Mutations in a nanobody designed against UPF0102 protein B6I35_08590

The surface covered by the nanobody on its target, the UPF0102 protein B6I35_08590 from Chloroflexota, comprised one face of a helix, the neighbouring strands and several loops, including the C-terminal tail. It mixed hydrophobic side chains with polar and acidic ones. All structures and outcomes described here were computed, and none was measured in an assay.

Target sequence: MSKSRKGLGRLGEELAARKLEAMGYHIHERNWRCPLGEVDIVAKDGDVLAFVEVKTRRGRQFGTPEEAITPAKQTKLIDLAATYVQENDWPGDWRIDVAAVELTSGGKLLRLNIIKNAVGEC

Starting nanobody sequence: QWQLVESGGGLVQAGGSLRLSCTASGFTGRKMMMGWYRQTAGNEREWVAFIISSGTIYYADSVKGRFTISRDNAKNTVYLQMNSLKPEDTAVYYCATMARRSSVFGTYWGQGTPVTVSS

The two are predicted to dock like this:
């Protein structure tokens, strides 16, 4: 992967963090890691701890963006969040959100949408 | 309606062993983790040991090397083998699971099973 592609992912995460703060979230962690993997952003939204997966897309896509997360990825995100909650003794409720970042082919921001409770499964 | 049913608590001498079990039933969807907390008199509940859905296990520092958690997925049951018990392990032990609740995830608790370790 080229350095410009990694730079684009970092830009997407920075833009997501700024949007979350503007919405009243309080950022606790960025790029939190454990042996199971990584969580892009951990933030409080009121009394709920939100685990935010940042998805950055490039190119012109109009209409409702599909931010579907595979069942395997959903399980992984849930396991990561539960690990964090337990390791940090979080006493309250939690959820998983998605930050959908859409950029032009040139890297300019087209749309940034926070989808609360994006992982909802049985 | 969901249930968490604990068993195995009791009175034991220091240095002894107990095995707790907890069976979960009636939860919609998958349980994200199962495990144990404990509460001593005058203190807040503290976590002891957990297994997450992938099978990874976590222990509190105070019980590492003495307690072993295990799971039987076919029976929806989690066990806590407590060896080399000390008087400071005296507590009410609660089974816990993390599961979906409306638009969030939360922690669900059993009624607790008392463990008393005498000197």
């Amino acid at each position: 992967m080229s350095k410009s592609r990694k730079g684009l992912g970092r830009l997407g995460e920075e833009l997501a963090a700024r949007k979350l703060e503007a919405m009243g979230y309080h950022i606790h962690e960025r790029n939190w890691r454990c042996p199971l993997g990584e969580v892009d952003i951990v933030a409080k939204d009121g009394d709920v701890l939100a685990f935010v997966e940042v998805k950055t897309r490039r190119g012109r896509q109009f209409g409702t963006p599909e931010e579907a997360i595979t069942p395997a990825k959903q399980t992984k995100l849930i396991d990561l969040a539960a690990t964090y909650v337990q390791e940090n003794d979080w006493p309250g409720d939690w959820r998983i959100d998605v930050a959908a970042v859409e950029l032009t082919s040139g890297g300019k921001l087209l749309r940034l949408n926070i989808i609360k409770n994006a992982v909802g499964e049985c | 309606q969901w249930q968490l049913v604990e068993s195995g608590g009791g009175l034991v001498q220091a240095g002894g062993s107990l095995r707790l079990s907890c069976t979960a039933s009636g939860f919609t969807g998958r349980k994200m983790m199962m495990g144990w907390y404990r509460q001593t008199a005058g203190n807040e509940r503290e976590w002891v040991a957990f297994i997450i859905s992938s099978g990874t296990i976590y222990y509190a520092d105070s019980v590492k090397g003495r307690f072993t958690i295990s799971r039987d997925n076919a029976k929806n049951t989690v066990y806590l083998q407590m060896n080399s018990l000390k008087p400071e392990d005296t507590a009410v032990y609660y089974c816990a699971t993390m599961a979906r609740r409306s638009s969030v995830f939360g922690t669900y608790w059993g009624q607790g099973t008392p463990v008393t370790v005498s000197s």

Residues were numbered sequentially along each chain, without an antibody numbering scheme. In the starting model, the binder's CDR1, CDR2 and framework residue W47 lay along the target helix from I78 to Q86, while CDR3 reached target V48, D93, W94 and the tail. Each step mutated the running best, initially the starting nanobody.

As a result of M33->Y + R101->Y in step 1, predicted affinity fell sharply. Binder M33 in CDR1 had rested against A82 on the target helix, and binder R101 in CDR3 had formed a salt bridge with target D93. The variant could not be placed reliably on the target. A rigid ring may have crowded the helix, and tyrosine could not supply the lost positive charge, but the two effects were not separated.

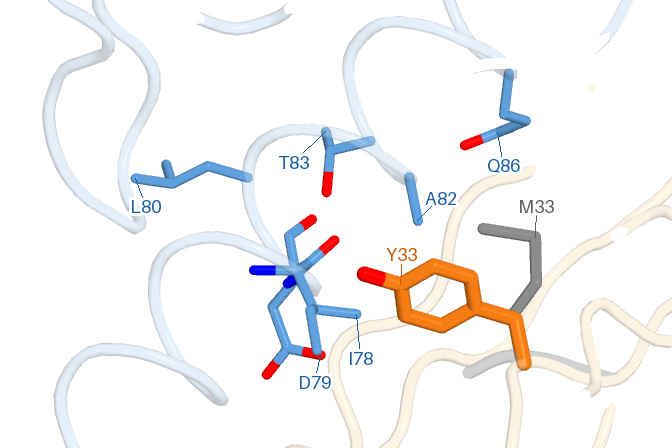
M33->Y laid onto the starting pose near target I78, D79, A82 and T83, with the old side chain in gray, the new one in orange and target residues in blue. Only one of the repeated predictions is pictured each time, with dashes for its possible hydrogen bonds; the description keeps to bonds found in a majority of the models.

Judged against the running best, R30->L + F50->E in step 2 diminished predicted binding. Binder R30 had only grazed target C122, whereas binder F50 in CDR2 had lain against target Q86. The variant's position was uncertain. Replacing an aromatic contact with a carboxylate, on a target surface that already carried acidic groups, was a plausible cause, although R30->L may have contributed.

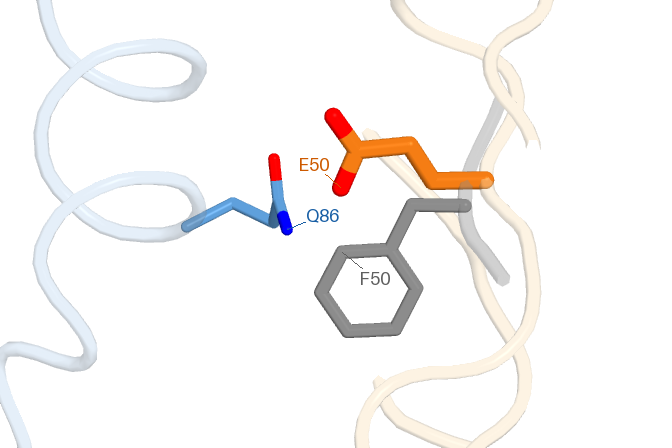
Binder F50->E beside target Q86.

Put simply, G106->M in step 3 was predicted to make the binder stick much less tightly. Binder G106 in CDR3 had made only marginal contact with target D93, and no dependable binding arrangement emerged with methionine. The site may have lacked room for a side chain, or the loop may have needed a backbone shape most accessible to glycine.

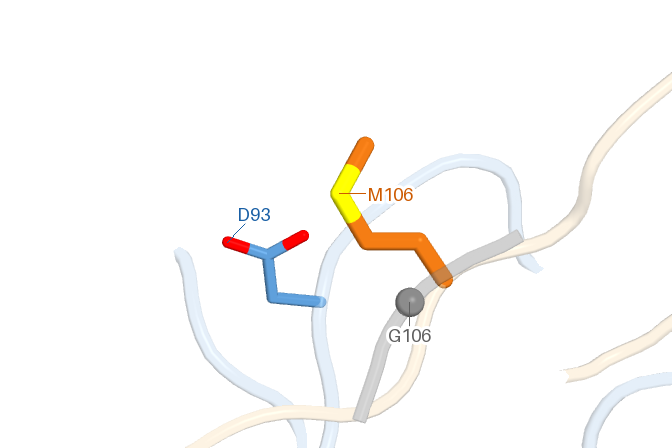
Binder G106->M beside target D93.

As a result of I52->L in step 4, predicted affinity rose sharply. Binder I52 in CDR2 had touched target L36 and D79, and leucine kept only the contact with D79. Nearby, binder M33 gained contacts with target I78 and W94, while binder M32 left I78. Moving the side-chain branch away from the backbone may have let the binder settle better against the helix, though the contacts alone did not explain so large a gain. L52 was carried forward.

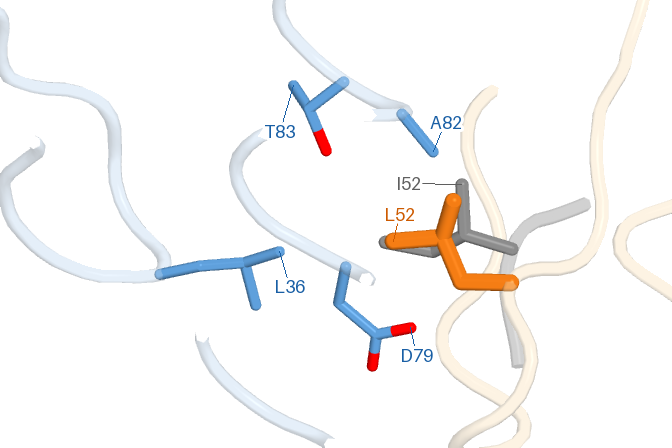
Binder I52->L among target L36, D79, A82 and T83.

Compared with the running best, V104->L in step 5 conferred essentially no change in predicted binding. Binder V104 in CDR3 had sat against target V48 and D93, and the longer leucine kept both while also reaching target R95. The site apparently accepted a larger aliphatic group without rewarding it, and valine was retained.

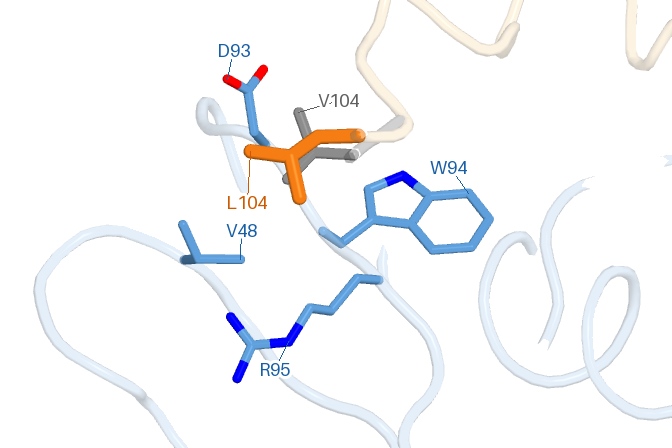
Binder V104->L beside target V48, D93, W94 and R95.

In step 6, Y58->W + M98->V made the modelled binder hold the target far less tightly. In CDR2, tryptophan kept the tyrosine's contact with target T83 and added target P35 and L36. In CDR3, binder M98 had spanned target A82, V85 and W94, but valine reached only W94, and binder M33 lost its own contact with that residue. The shorter side chain probably left a hydrophobic patch poorly filled, although a cost from the tryptophan could not be excluded.

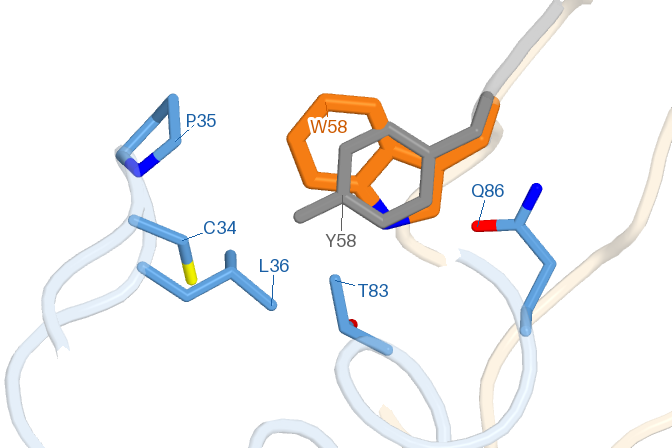
Binder Y58->W near target P35, L36, T83 and Q86.

With M98->L + F105->Y in step 7, computed affinity dropped steeply. Binder F105 had contacted target I78, W94 and G120 and shared a main-chain hydrogen bond with W94, so both mutations fell around the same target tryptophan. The variant had no trustworthy placement from which to read new contacts. A branched leucine and an added hydroxyl could each have disturbed this largely nonpolar region.

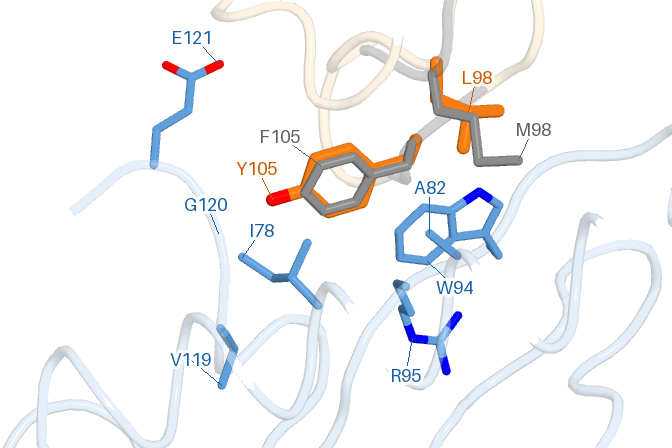
Binder M98->L + F105->Y around target I78, A82, W94 and G120.

Set against the running best, R30->S in step 8 left predicted binding about the same. Binder R30 in CDR1 had only brushed E121 in the target's tail, and serine made no lasting contact. The arginine's charge therefore seemed to contribute little at this rim position. The mutation was not kept.

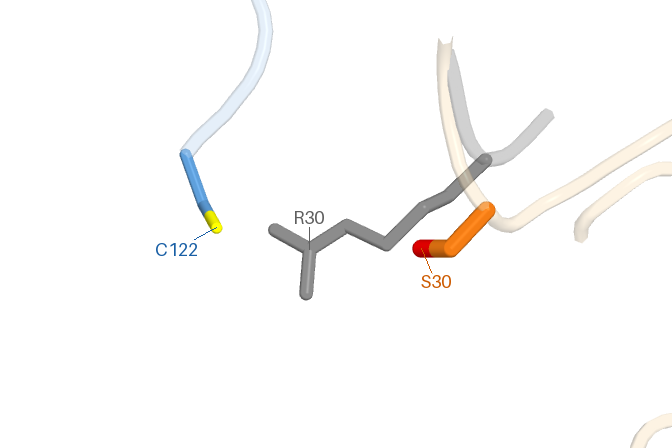
Binder R30->S near target C122.

In step 9, R30->P + F105->I was predicted to make the binder stick more tightly. Binder P30 only skimmed target C122. Binder I105 kept the packing and main-chain hydrogen bond with target W94 but gave up I78 and G120. Binder M32 now lay against target I78, W94 and G120, while binder M33 left I78 and W94 and binder Y58 left target T83. The smaller isoleucine may have made room for M32, and proline may have stiffened CDR1, but neither was tested alone. Both mutations joined L52 in the running best.

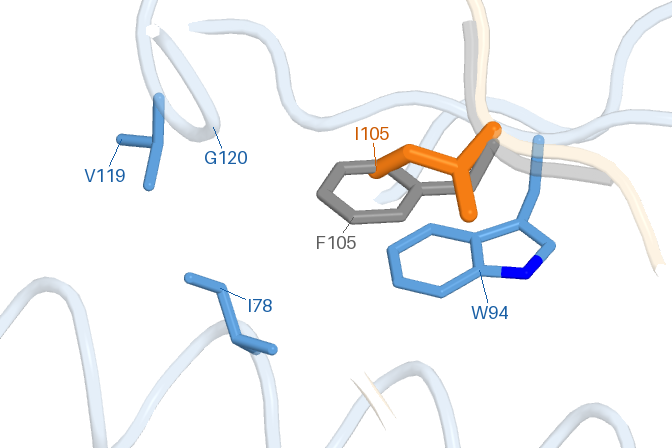
Binder F105->I among target I78, W94, V119 and G120.

As a result of L52->Y in step 10, predicted affinity decreased greatly. Leucine had rested on target D79, whereas tyrosine contacted target D79 and A82 and formed hydrogen bonds with D79 and T83. Binder Y58 also reached target L36. However, binder S53 and S54 lost their backbone hydrogen bonds to D79, and binder M32 lost target W94. The bulky ring probably pushed CDR2 out of a close fit that its own new bonds could not replace.

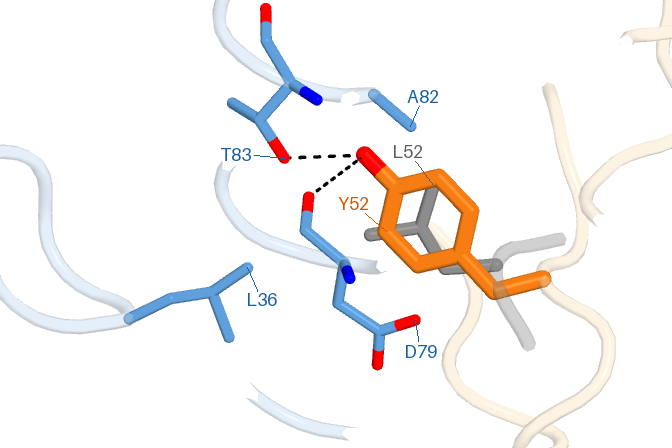
Binder L52->Y among target L36, D79, A82 and T83.

Judged against the running best, V104->L + I105->Y in step 11 conferred weaker predicted binding. Binder L104 again added target R95, and binder Y105 kept the interactions with target W94 while reaching I78. Binder M32 lost target I78, W94 and G120, as binder M33 and Y58 regained the contacts they had given up in step 9. Because V104->L had been neutral in an earlier background, displacement of M32 by the aromatic ring was the likelier explanation.

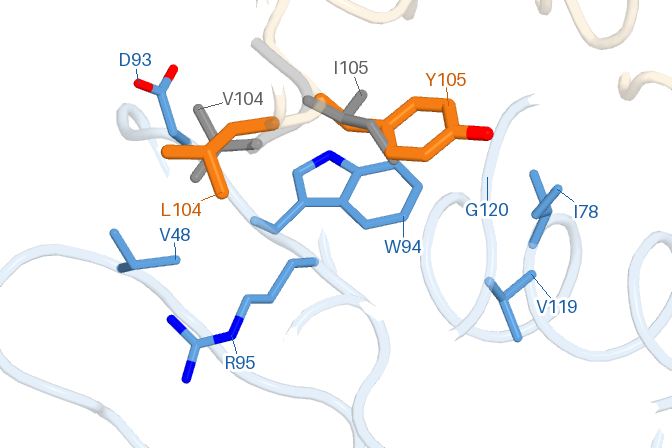
Binder V104->L + I105->Y near target V48, I78, D93, W94 and R95.

Put simply, R100->Y in step 12 loosened the binder's predicted hold on the target. Binder R100 in CDR3 had lain along target G120 and E121 and formed a salt bridge with E121. Tyrosine preserved the packing but not the charge pairing, which probably accounted for the decline. Binder M32 also lost target G120, and binder W47 lost target Q86. New contacts from binder T28, Y37 and T56 did not compensate.

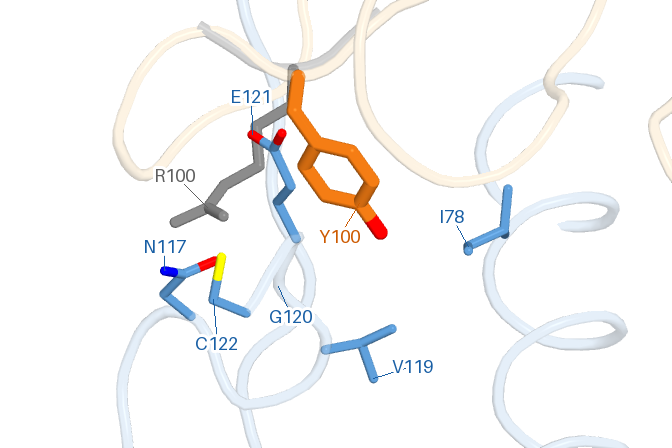
Binder R100->Y beside target N117, G120, E121 and C122.

Following G29->Q in step 13, predicted affinity decreased. Binder G29 in CDR1 had made no consistent contact, and glutamine scarcely reached target C122. Meanwhile, binder M32 lost target W94 and G120, and binder S54 lost its backbone hydrogen bond to target D79. This suggested an indirect role for the glycine in allowing the loop shape that positioned M32.

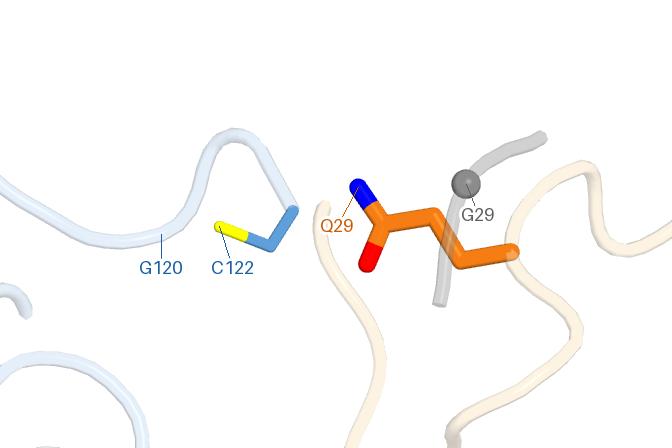
Binder G29->Q near target G120 and C122.

Relative to the running best, R100->V + S103->Y in step 14 greatly diminished predicted binding. Valine removed the charge that had paired with target E121, and tyrosine added a large ring where binder S103 had lightly touched target R95 and N117. The complex could not be modelled with confidence. A cost from losing the salt bridge agreed with step 12, but the larger decline could have come from either mutation.

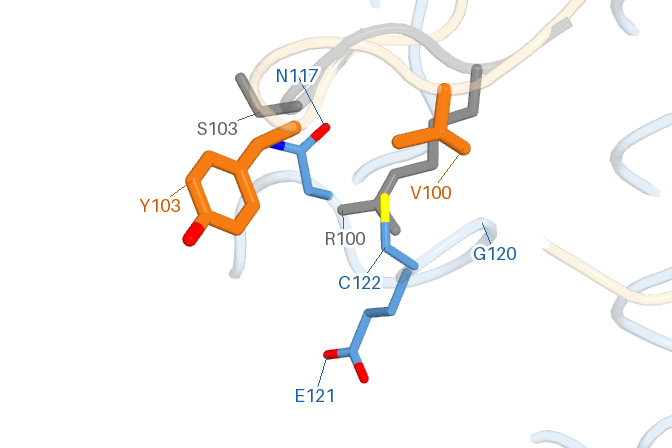
Binder R100->V + S103->Y near target N117, G120, E121 and C122.

In step 15, R101->K was predicted to leave the binder sticking about as tightly as before. Lysine preserved the salt bridge with target D93, suggesting that positive charge mattered more here than the particular shape of arginine. At target Q86, binder Y37 and M98 gained contact while binder W47 lost it. Arginine was retained.

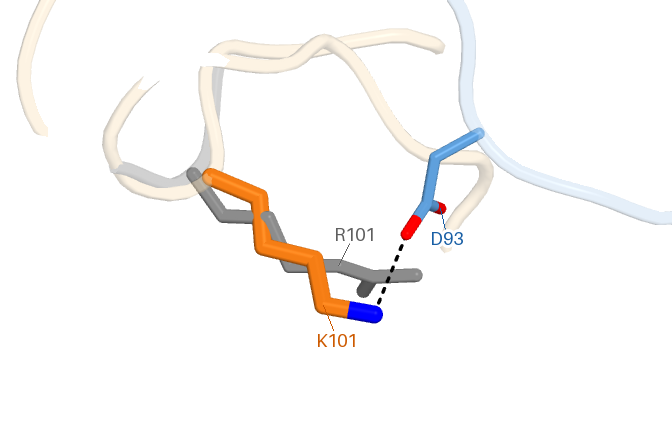
Binder R101->K beside target D93.

The best design overall came from step 9 and carried R30->P + I52->L + F105->I. Its interface was modelled with confidence, and its predicted binding was far stronger than that of the starting nanobody.

Final nanobody sequence: QWQLVESGGGLVQAGGSLRLSCTASGFTGPKMMMGWYRQTAGNEREWVAFILSSGTIYYADSVKGRFTISRDNAKNTVYLQMNSLKPEDTAVYYCATMARRSSVIGTYWGQGTPVTVSS

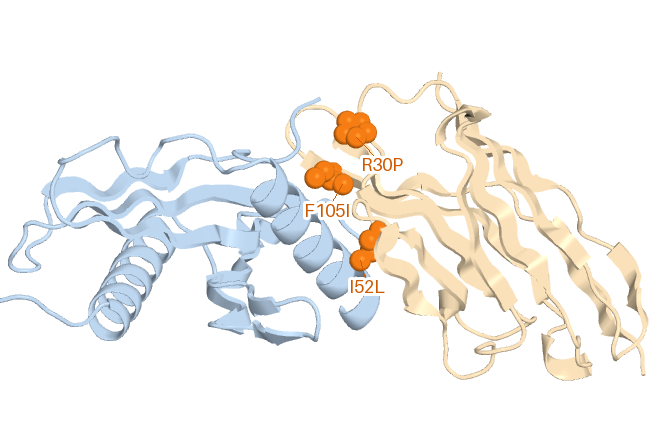
The whole final complex, with the target in pale blue, the binder in pale orange and the side chains that differ from the start as orange spheres.

Taken together, the predictions favored a binder that covered target I78, A82, V85 and W94 with flexible or compact nonpolar side chains. Binder M32, M98 and I105 did this, with position 105 also pairing its backbone with target W94. Along the helix, the preferred arrangement was leucine at binder position 52, binder S53 and S54 hydrogen bonded to target D79, and the aromatic binder residues W47 and F50 against target Q86. Positive charges were favored at binder position 100, facing target E121, and at 101, where arginine or lysine paired with target D93. Binder position 104 accepted valine or leucine, and position 30 did not need its charge.

The predictions disfavored tyrosine at binder positions 52 and 100 and the larger residues tried in place of binder G29 and G106. On the less certain evidence of paired mutations, they also argued against tyrosine at binder positions 33, 101, 103 and 105, an acidic residue at 50, and shorter, branched replacements for M98. Added contacts were a poor guide when they came at the expense of the existing packing, hydrogen bonds or salt bridges.